The target surface covered by this binder is made of helix, loops and a little strand, with greasy side chains lying among charged ones. It belongs to the beta subunit of translation initiation factor 2 from DPANN archaea, possibly just one domain of that protein.

Target sequence: MDEYEKFLKRAQDKLPKDRLNKDRFVMPKLSSFIEGNKTVIKNIDDIAKTIRRDANHLIKFMAAELASQGVRSGMIITFIGKFPNSLANKKLEKYVVMFVLCPTCKKPDTTIIKIGRISFIKCEACGAKNPIV

The binder is a nanobody of 119 residues, numbered sequentially along the chain rather than by an antibody scheme.

Starting sequence: QVQLAETGGGLVQPGGARTLSCAASESIFKTSVMGWYRQAPGKPRELVAEIFTDGFARYGDSLKGRFTISRDNAANTVNLQMNNLAPEDTALYYCNAFLFEGGDILDYWGQGTQVTVSS

A model of the two together, with the target as the first chain:
């Protein structure tokens, strides 16, 4: 599987430019481990900073997606339940698609704006405004 | 070669319905956010609908509940049910799949299937 994915990347590199080289979005990774019946995440604030989003908004999203409660202690957030690192990172990917990537061009250079009662993702790269949810 | 195959386009009368289908390889289907985009002549491509591997779906602004996206896990297809079609829905509809691979986005597009709503 890893080798197949590497072959796909190499084939993509031979196509005209849609590729995401040195200016590409770098998907951050949650650093998490399971301790007893809880899952501990150490780098939630670094992730929020990287994606330019509010850490509490990200934490609330993660709590909802994991059907759990997050308890914050300093830079550490702890969720009740045993959630593999891969699952936690899949939920982070969902957050990034829903709230960070422009739905039109998929670039991450976005901000959240509010026009009336509706929140939008405003893309600084292509200028698109897309409603959230 | 071709990783996504669209079917279901064609000519439709106003008020009519149509289902578009996108077949993907098992590996793309199981790992990707998949969806539909459309492009009318002279307009930019816009999101119609997309569906996550867990079944969560979201829709573009123009849909107003007329379109429904779903996954068929047995067939490795993503389907777009379009109801109450109007001339403004005339466009080339593209299947899209993307996934995160490490830090990269791997982004796949179909060749598109034309939907034309005649008066």
């Amino acid at each position: 599987m890893d080798e197949y994915e590497k072959f796909l990347k190499r084939a993509q590199d031979k196509l005209p430019k849609d590729r995401l080289n040195k200016d590409r979005f770098v998907m951050p990774k949650l650093s998490s481990f399971i301790e007893g019946n809880k899952t501990v995440i150490k780098n939630i604030d670094d992730i929020a900073k990287t994606i330019r989003r509010d850490a509490n908004h990200l934490i609330k999203f993660m709590a909802a997606e994991l059907a759990s409660q997050g308890v914050r202690s300093g830079m550490i957030i702890t969720f009740i339940g045993k959630f593999p690192n891969s699952l936690a990172n899949k939920k982070l990917e969902k957050y990034v698609v829903m709230f960070v990537l422009c739905p039109t061009c998929k670039k991450p250079d976005t901000t959240i704006i509010k026009i009336g009662r509706i929140s939008f993702i405003k893309c600084e790269a292509c200028g698109a405004k897309n409603p959230i949810v | 070669q071709v990783q996504l195959a669209e079917t279901g386009g064609g000519l439709v009368q106003p008020g009519g319905a149509r289902t578009l289908s996108c077949a993907a390889s098992e590996s793309i289907f199981k790992t990707s956010v998949m969806g539909w985009y459309r492009q009318a002549p002279g307009k930019p491509r816009e999101l119609v609908a997309e569906i996550f591997t867990d079944g969560f779906a979201r829709y573009g602004d123009s849909l107003k509940g007329r379109f429904t996206i779903s996954r068929d896990n047995a067939a490795n297809t993503v389907n777009l049910q379009m109801n109450n079609l109007a001339p403004e829905d005339t466009a080339l509809y593209y299947c899209n799949a993307f996934l995160f691979e490490g830090g990269d986005i791997l982004d796949y597009w179909g060749q598109g299937t034309q939907v034309t709503v005649s008066s």

Every structure and every shift in binding described here comes from computation, with nothing measured. Each round alters the best design so far, called the reference, and is compared with it.

What happens with valine in place of Phe52, in the binder's CDR2?

Result: the variant is about level with the reference by the score, and is set aside. The phenylalanine ring rests on the target's Lys94, Val97 and Met98, whereas valine only grazes Val97. Meanwhile the binder's Ser27 and Thr31 find new contacts near the target's N-terminus, which may offset the loss.

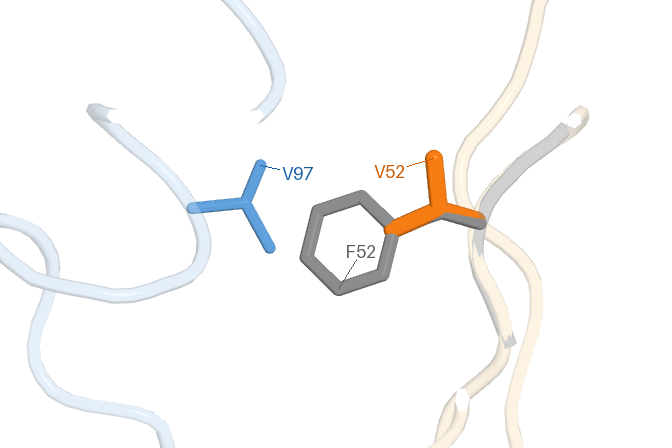
Valine in place of Phe52 near the target's Val97, with the old side chain gray, the new one orange and target residues blue. Only one of the repeated predictions is pictured each time, with dashes for its possible hydrogen bonds; the text goes by what most predictions agree on, which may be fewer bonds.

How does the binder fare with threonine in place of Asp54 in CDR2 and serine in place of Asp107 in CDR3?

Result: by the score, this pair is far inferior. Asp54 forms salt bridges with the target's Lys91 and Lys94, while threonine holds no steady contact. Ser107 gives up a salt bridge to the target's Lys106 for a backbone hydrogen bond with Asn21, and the pose shifts. With two substitutions at once, neither can be blamed alone.

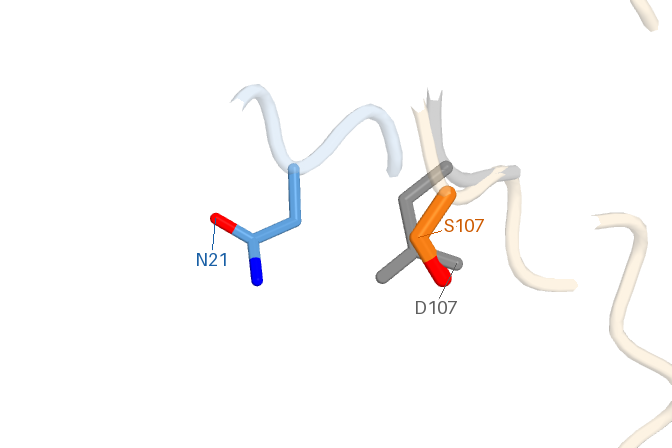
Serine in place of Asp107 beside the target's Asn21, with the old binder laid onto the new pose.

What about glutamine in place of Asp54, together with glutamine in place of Gly102 in CDR3?

Result: the variant is far inferior by the score. Neutral Gln54 avoids the repulsion between aspartate and the target's Glu65, but loses both salt bridges and scarcely reaches Lys94. The binder's position 102 has no steady contact before or after, and the pose moves. The lost charge is a plausible cause, though it is not isolated here.

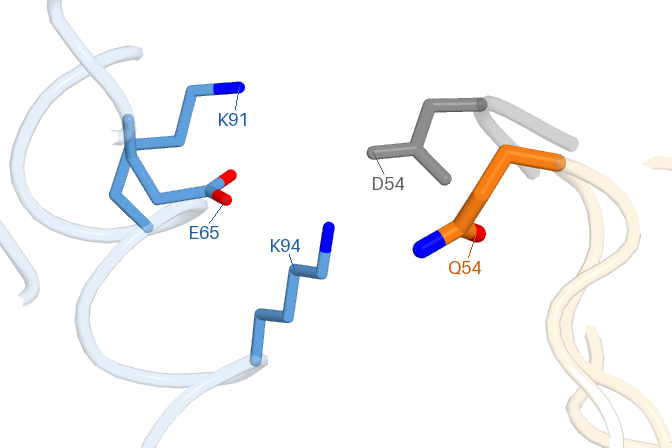
Glutamine in place of Asp54, with the target's Glu65, Lys91 and Lys94.

What comes of tyrosine in place of Phe56, in CDR2?

Result: the score is essentially unchanged, and the reference stays. Phenylalanine lies against the target's Lys94 and Met98. In a shifted pose, tyrosine keeps Met98 and trades Lys94 for Val133, so either ring appears able to cover the methionine.

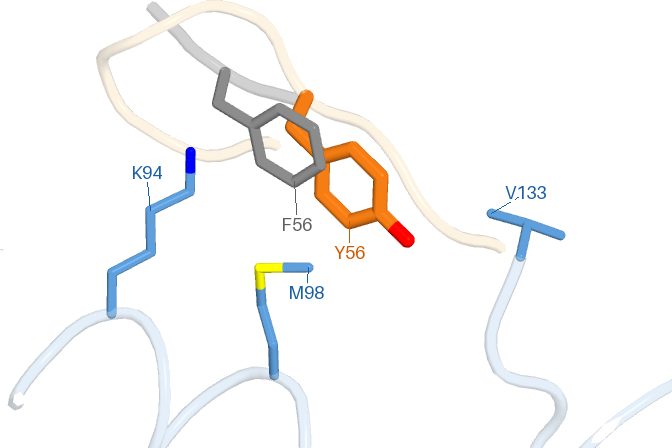
Tyrosine in place of Phe56, with the target's Lys94, Met98 and Val133.

What follows from aspartate in place of Phe56 and glutamate in place of Phe100, in CDR3?

Result: this design is far inferior by the score. No reliable pose emerges, so the new contacts cannot be read. In the reference, Phe56 covers the target's Lys94 and Met98, and Phe100 sits among Met27, Glu93, Val97 and Leu101. Burying acids on such largely greasy ground is probably costly, although the share of each is unknown.

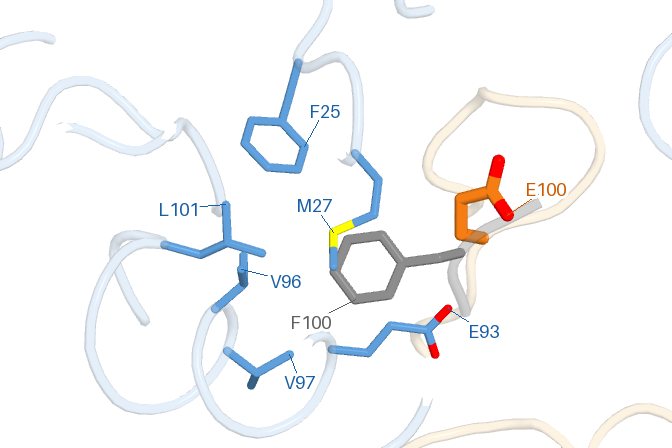
Glutamate in place of Phe100, laid onto the earlier pose, with the target's Phe25, Met27, Glu93, Val96, Val97 and Leu101.

How does threonine in place of Asp107 compare?

Result: it is superior by the score and becomes the reference. Aspartate pairs with the target's Lys106 but also lies near the like-charged Asp18. Threonine instead makes a backbone hydrogen bond with the target's Asn21. As the pose shifts, Lys106 leaves the binder's Asn96 and gains a hydrogen bond from Tyr37 and a salt bridge from Glu50, though the binder's positive Arg58 is now close by. Shedding the Asp18 repulsion while the lysine finds new partners may explain the gain. Serine makes the same Asn21 bond in the second round, which casts suspicion for that loss on position 54.

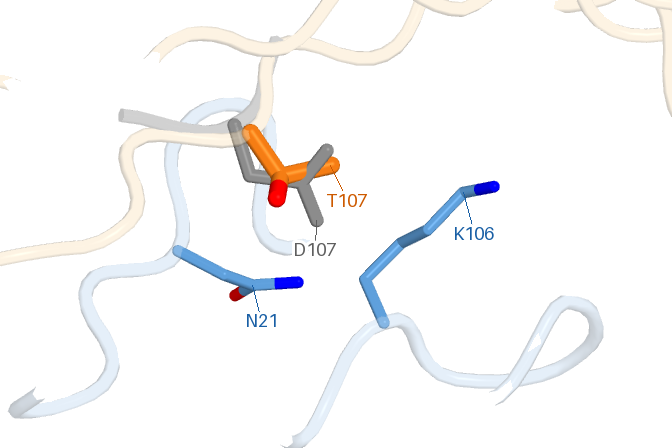
Threonine in place of Asp107, with the target's Asn21 and Lys106 and the old binder laid onto the new pose.

What happens with tyrosine in place of Phe52 and glutamine in place of Gly103, in CDR3?

Result: the pair is inferior by the score. Tyrosine touches the same target residues as phenylalanine. Glutamine keeps glycine's backbone bond to the target's Phe25, adds a hydrogen bond to Arg24, and leans on Arg24 and Val26. The binder's Tyr37 stops packing against the target's Lys106, but the contacts offer no clear explanation, and neither substitution is tested alone.

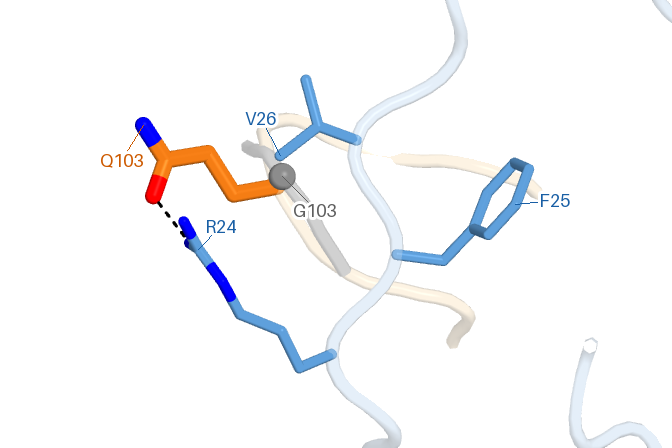
Glutamine in place of Gly103, with the target's Arg24, Phe25 and Val26.

What does leucine in place of Ile105, in CDR3, do?

Result: the score shows no real difference, so isoleucine stays. It bonds through its backbone to the target's Asp23 and nestles against Phe25, Leu101 and Pro108, whereas leucine touches only Asp23. A new backbone bond from the binder's Gly103 to the target's Met27 may compensate.

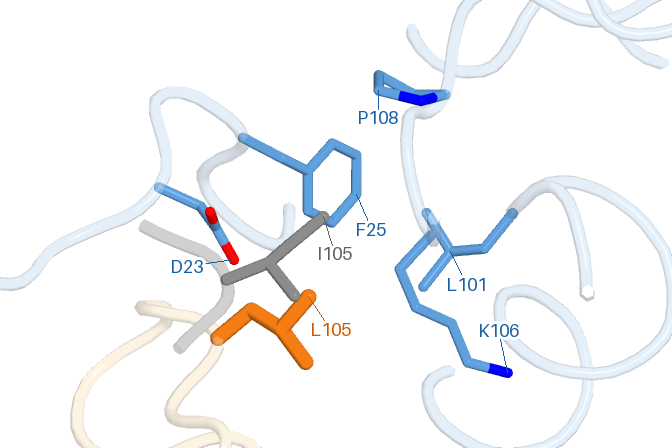
Leucine in place of Ile105, with the target's Asp23, Phe25, Leu101, Lys106 and Pro108.

And histidine in place of Asp54?

Result: by the score, it is far inferior. Histidine touches and hydrogen-bonds to the target's Lys94, but the salt bridge is gone, and the binder's Phe52 and Phe56 both lose hold of that lysine. This substitution stands alone, and it agrees with the threonine and glutamine variants. The inference is that a negative charge here secures Lys94 and is worth the nearness of the target's Glu65.

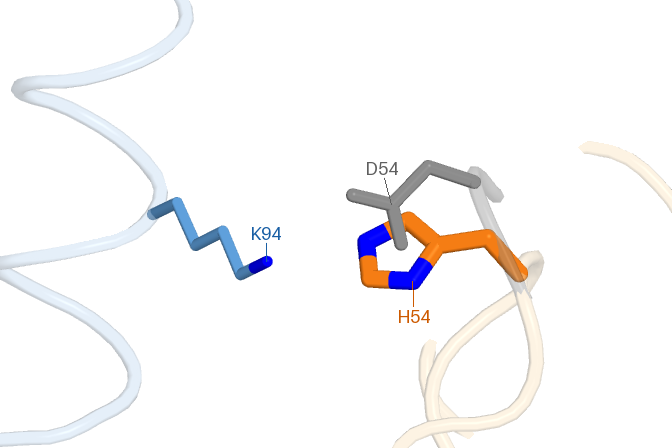
Histidine in place of Asp54, beside the target's Lys94.

What comes of phenylalanine in place of Val33 in CDR1, with lysine in place of Leu99 in CDR3?

Result: the combination is superior by the score, and both substitutions pass into the reference. Valine hardly reaches the target's Val97, while the larger ring settles against Val97 and Glu93. The binder's position 99 has no steady contact with either side chain. Better coverage of the target helix is the visible explanation, but a contribution from the lysine cannot be excluded.

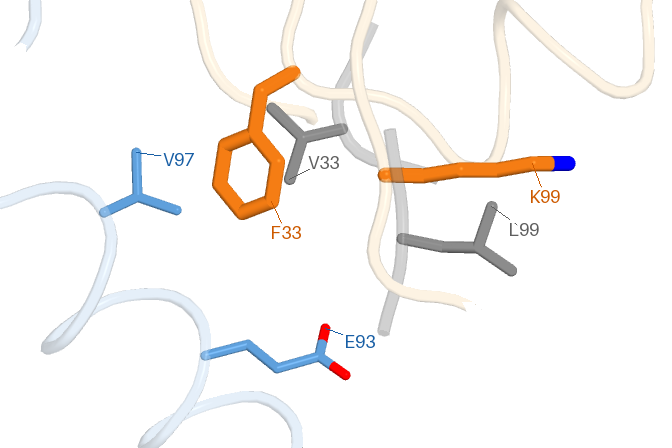
Phenylalanine in place of Val33 and lysine in place of Leu99, with the target's Glu93 and Val97.

How does asparagine in place of Thr31, in CDR1, fare?

Result: it roughly ties with the reference by the score and is not kept. Neither polar side chain holds a steady contact. Farther off, CDR3 loses backbone bonds to the target's Asn21 and Asp23 and gains one to Met27, with no evident net effect.

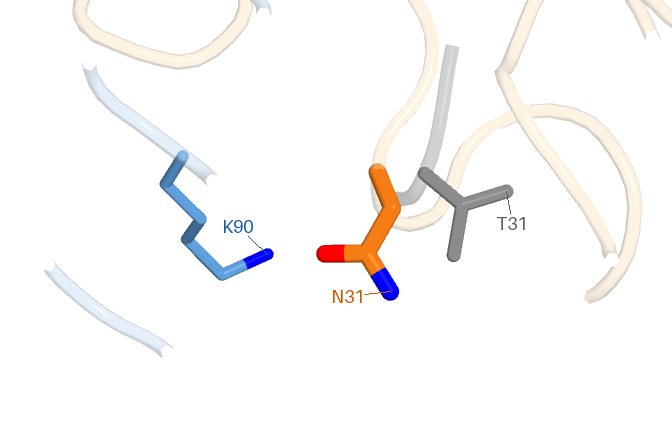
Asparagine in place of Thr31, with the target's Lys90.

What about serine in place of Asp104, in CDR3?

Result: the two are about equal by the score, and aspartate remains. Serine still touches the target's Lys22 but exchanges the salt bridge with it for a backbone bond to Phe25. This charge pair seems replaceable in a way that the one at the binder's position 54 does not.

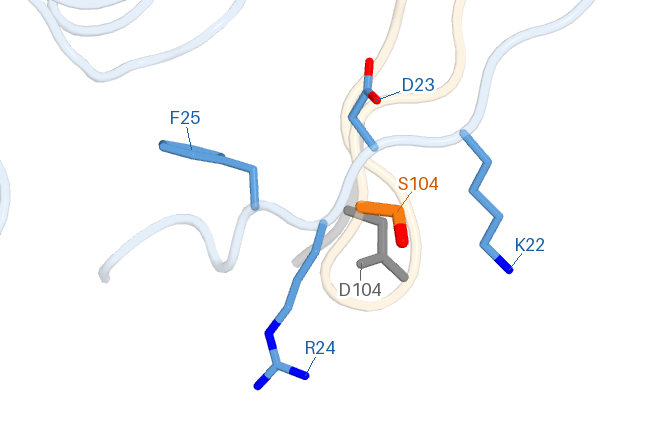
Serine in place of Asp104, with the target's Lys22, Asp23, Arg24 and Phe25.

What happens with isoleucine in place of Phe52?

Result: the variant is far inferior by the score. Of the target's Lys94, Val97 and Met98, isoleucine retains only Val97, and the binder's Asp54 loses its salt bridge to Lys94. Valine is tolerated here in the first round, so a smaller side chain alone is not the explanation. That variant has a different background and gains contacts near the target's N-terminus, which may account for the difference.

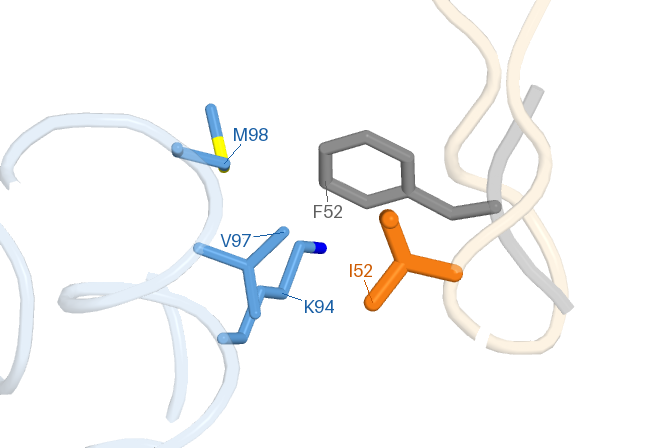
Isoleucine in place of Phe52, with the target's Lys94, Val97 and Met98.

What does proline in place of Ile105 bring?

Result: superior by the score, this design becomes the reference. Proline keeps the contact with the target's Phe25 but gives up Leu101 and the backbone bond to Asp23. The target's Leu101 passes from the binder's Phe100 to Phe98, the binder's Gly103 bonds to the backbone of the target's Met27, and the binder's Thr107 lets go of Asn21. Leucine also brings the Met27 bond, without any gain, so proline may help by stiffening the loop while staying on Phe25.

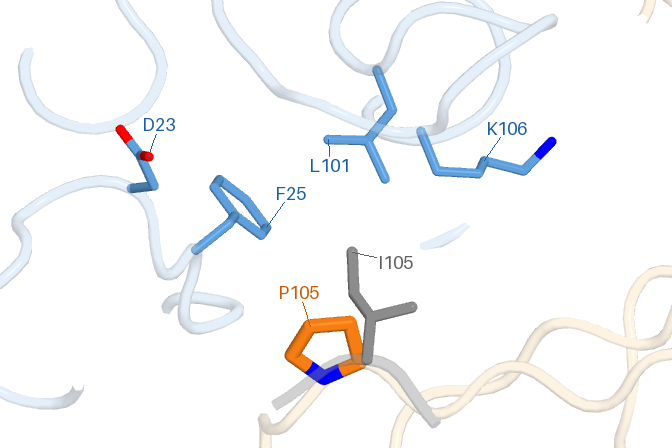
Proline in place of Ile105, with the target's Asp23, Phe25, Leu101 and Lys106.

How does serine in place of Gly103 compare?

Result: the score hardly moves, and glycine stays. Serine preserves the backbone bond to the target's Met27 and adds packing and a further hydrogen bond there, while the binder's Gly102 bonds to the target's Lys29. These additions bring no predicted benefit, perhaps because such bonds merely replace ones to water.

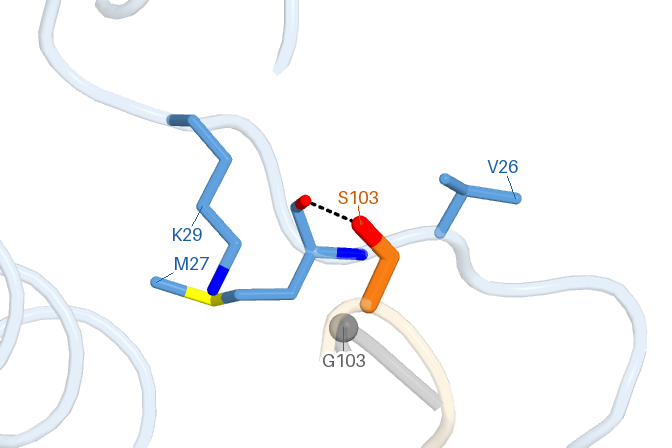
Serine in place of Gly103, with the target's Val26, Met27 and Lys29 and the old binder laid onto the new pose.

What does isoleucine in place of Phe52 do now that the binder carries Pro105?

Result: it is inferior by the score, though less severely than before. This time isoleucine touches the target's Lys94 and Met98 and misses Val97. The binder's Thr53 picks up Lys94, but Phe56 loses it and the Asp54 salt bridge breaks again. Both isoleucine variants therefore suggest that, in these later designs, the ring helps hold the lysine beside its acidic partner.

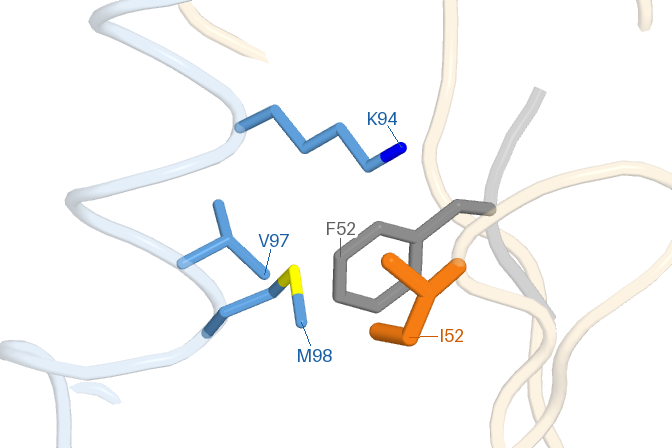
Isoleucine in place of Phe52 in the proline-bearing binder, with the target's Lys94, Val97 and Met98.

The best design overall carries phenylalanine in place of Val33, lysine in place of Leu99, proline in place of Ile105 and threonine in place of Asp107. It is far superior to the start by the score, and its interface is predicted with confidence.

Final sequence: QVQLAETGGGLVQPGGARTLSCAASESIFKTSFMGWYRQAPGKPRELVAEIFTDGFARYGDSLKGRFTISRDNAANTVNLQMNNLAPEDTALYYCNAFKFEGGDPLTYWGQGTQVTVSS

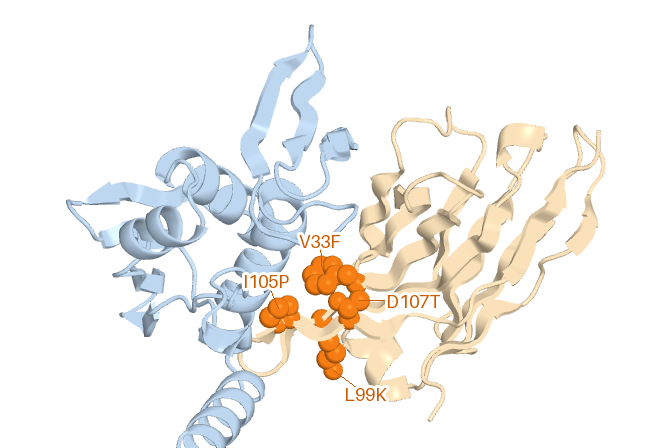
The whole final complex, with the target pale blue, the binder pale orange and the side chains that differ from the start as orange spheres.

So what does this target want from a binder? The predictions favor aromatic rings at binder positions 33, 52, 56, 98 and 100, covering the target's Lys94, Val97 and Met98 and reaching to Phe25, Met27 and Leu101. They favor aspartate at binder position 54 for the target's Lys94, and Tyr37 and Glu50 as partners for the target's Lys106. In CDR3, they favor proline at 105 against the target's Phe25 and neutral threonine at 107, while the binder's positions 31, 103 and 104 tolerate the small polar replacements tried. They argue against removing the charge at 54, putting isoleucine at 52, or placing acids at 56 and 100 together. Added polar contacts alone do not reliably improve predicted binding.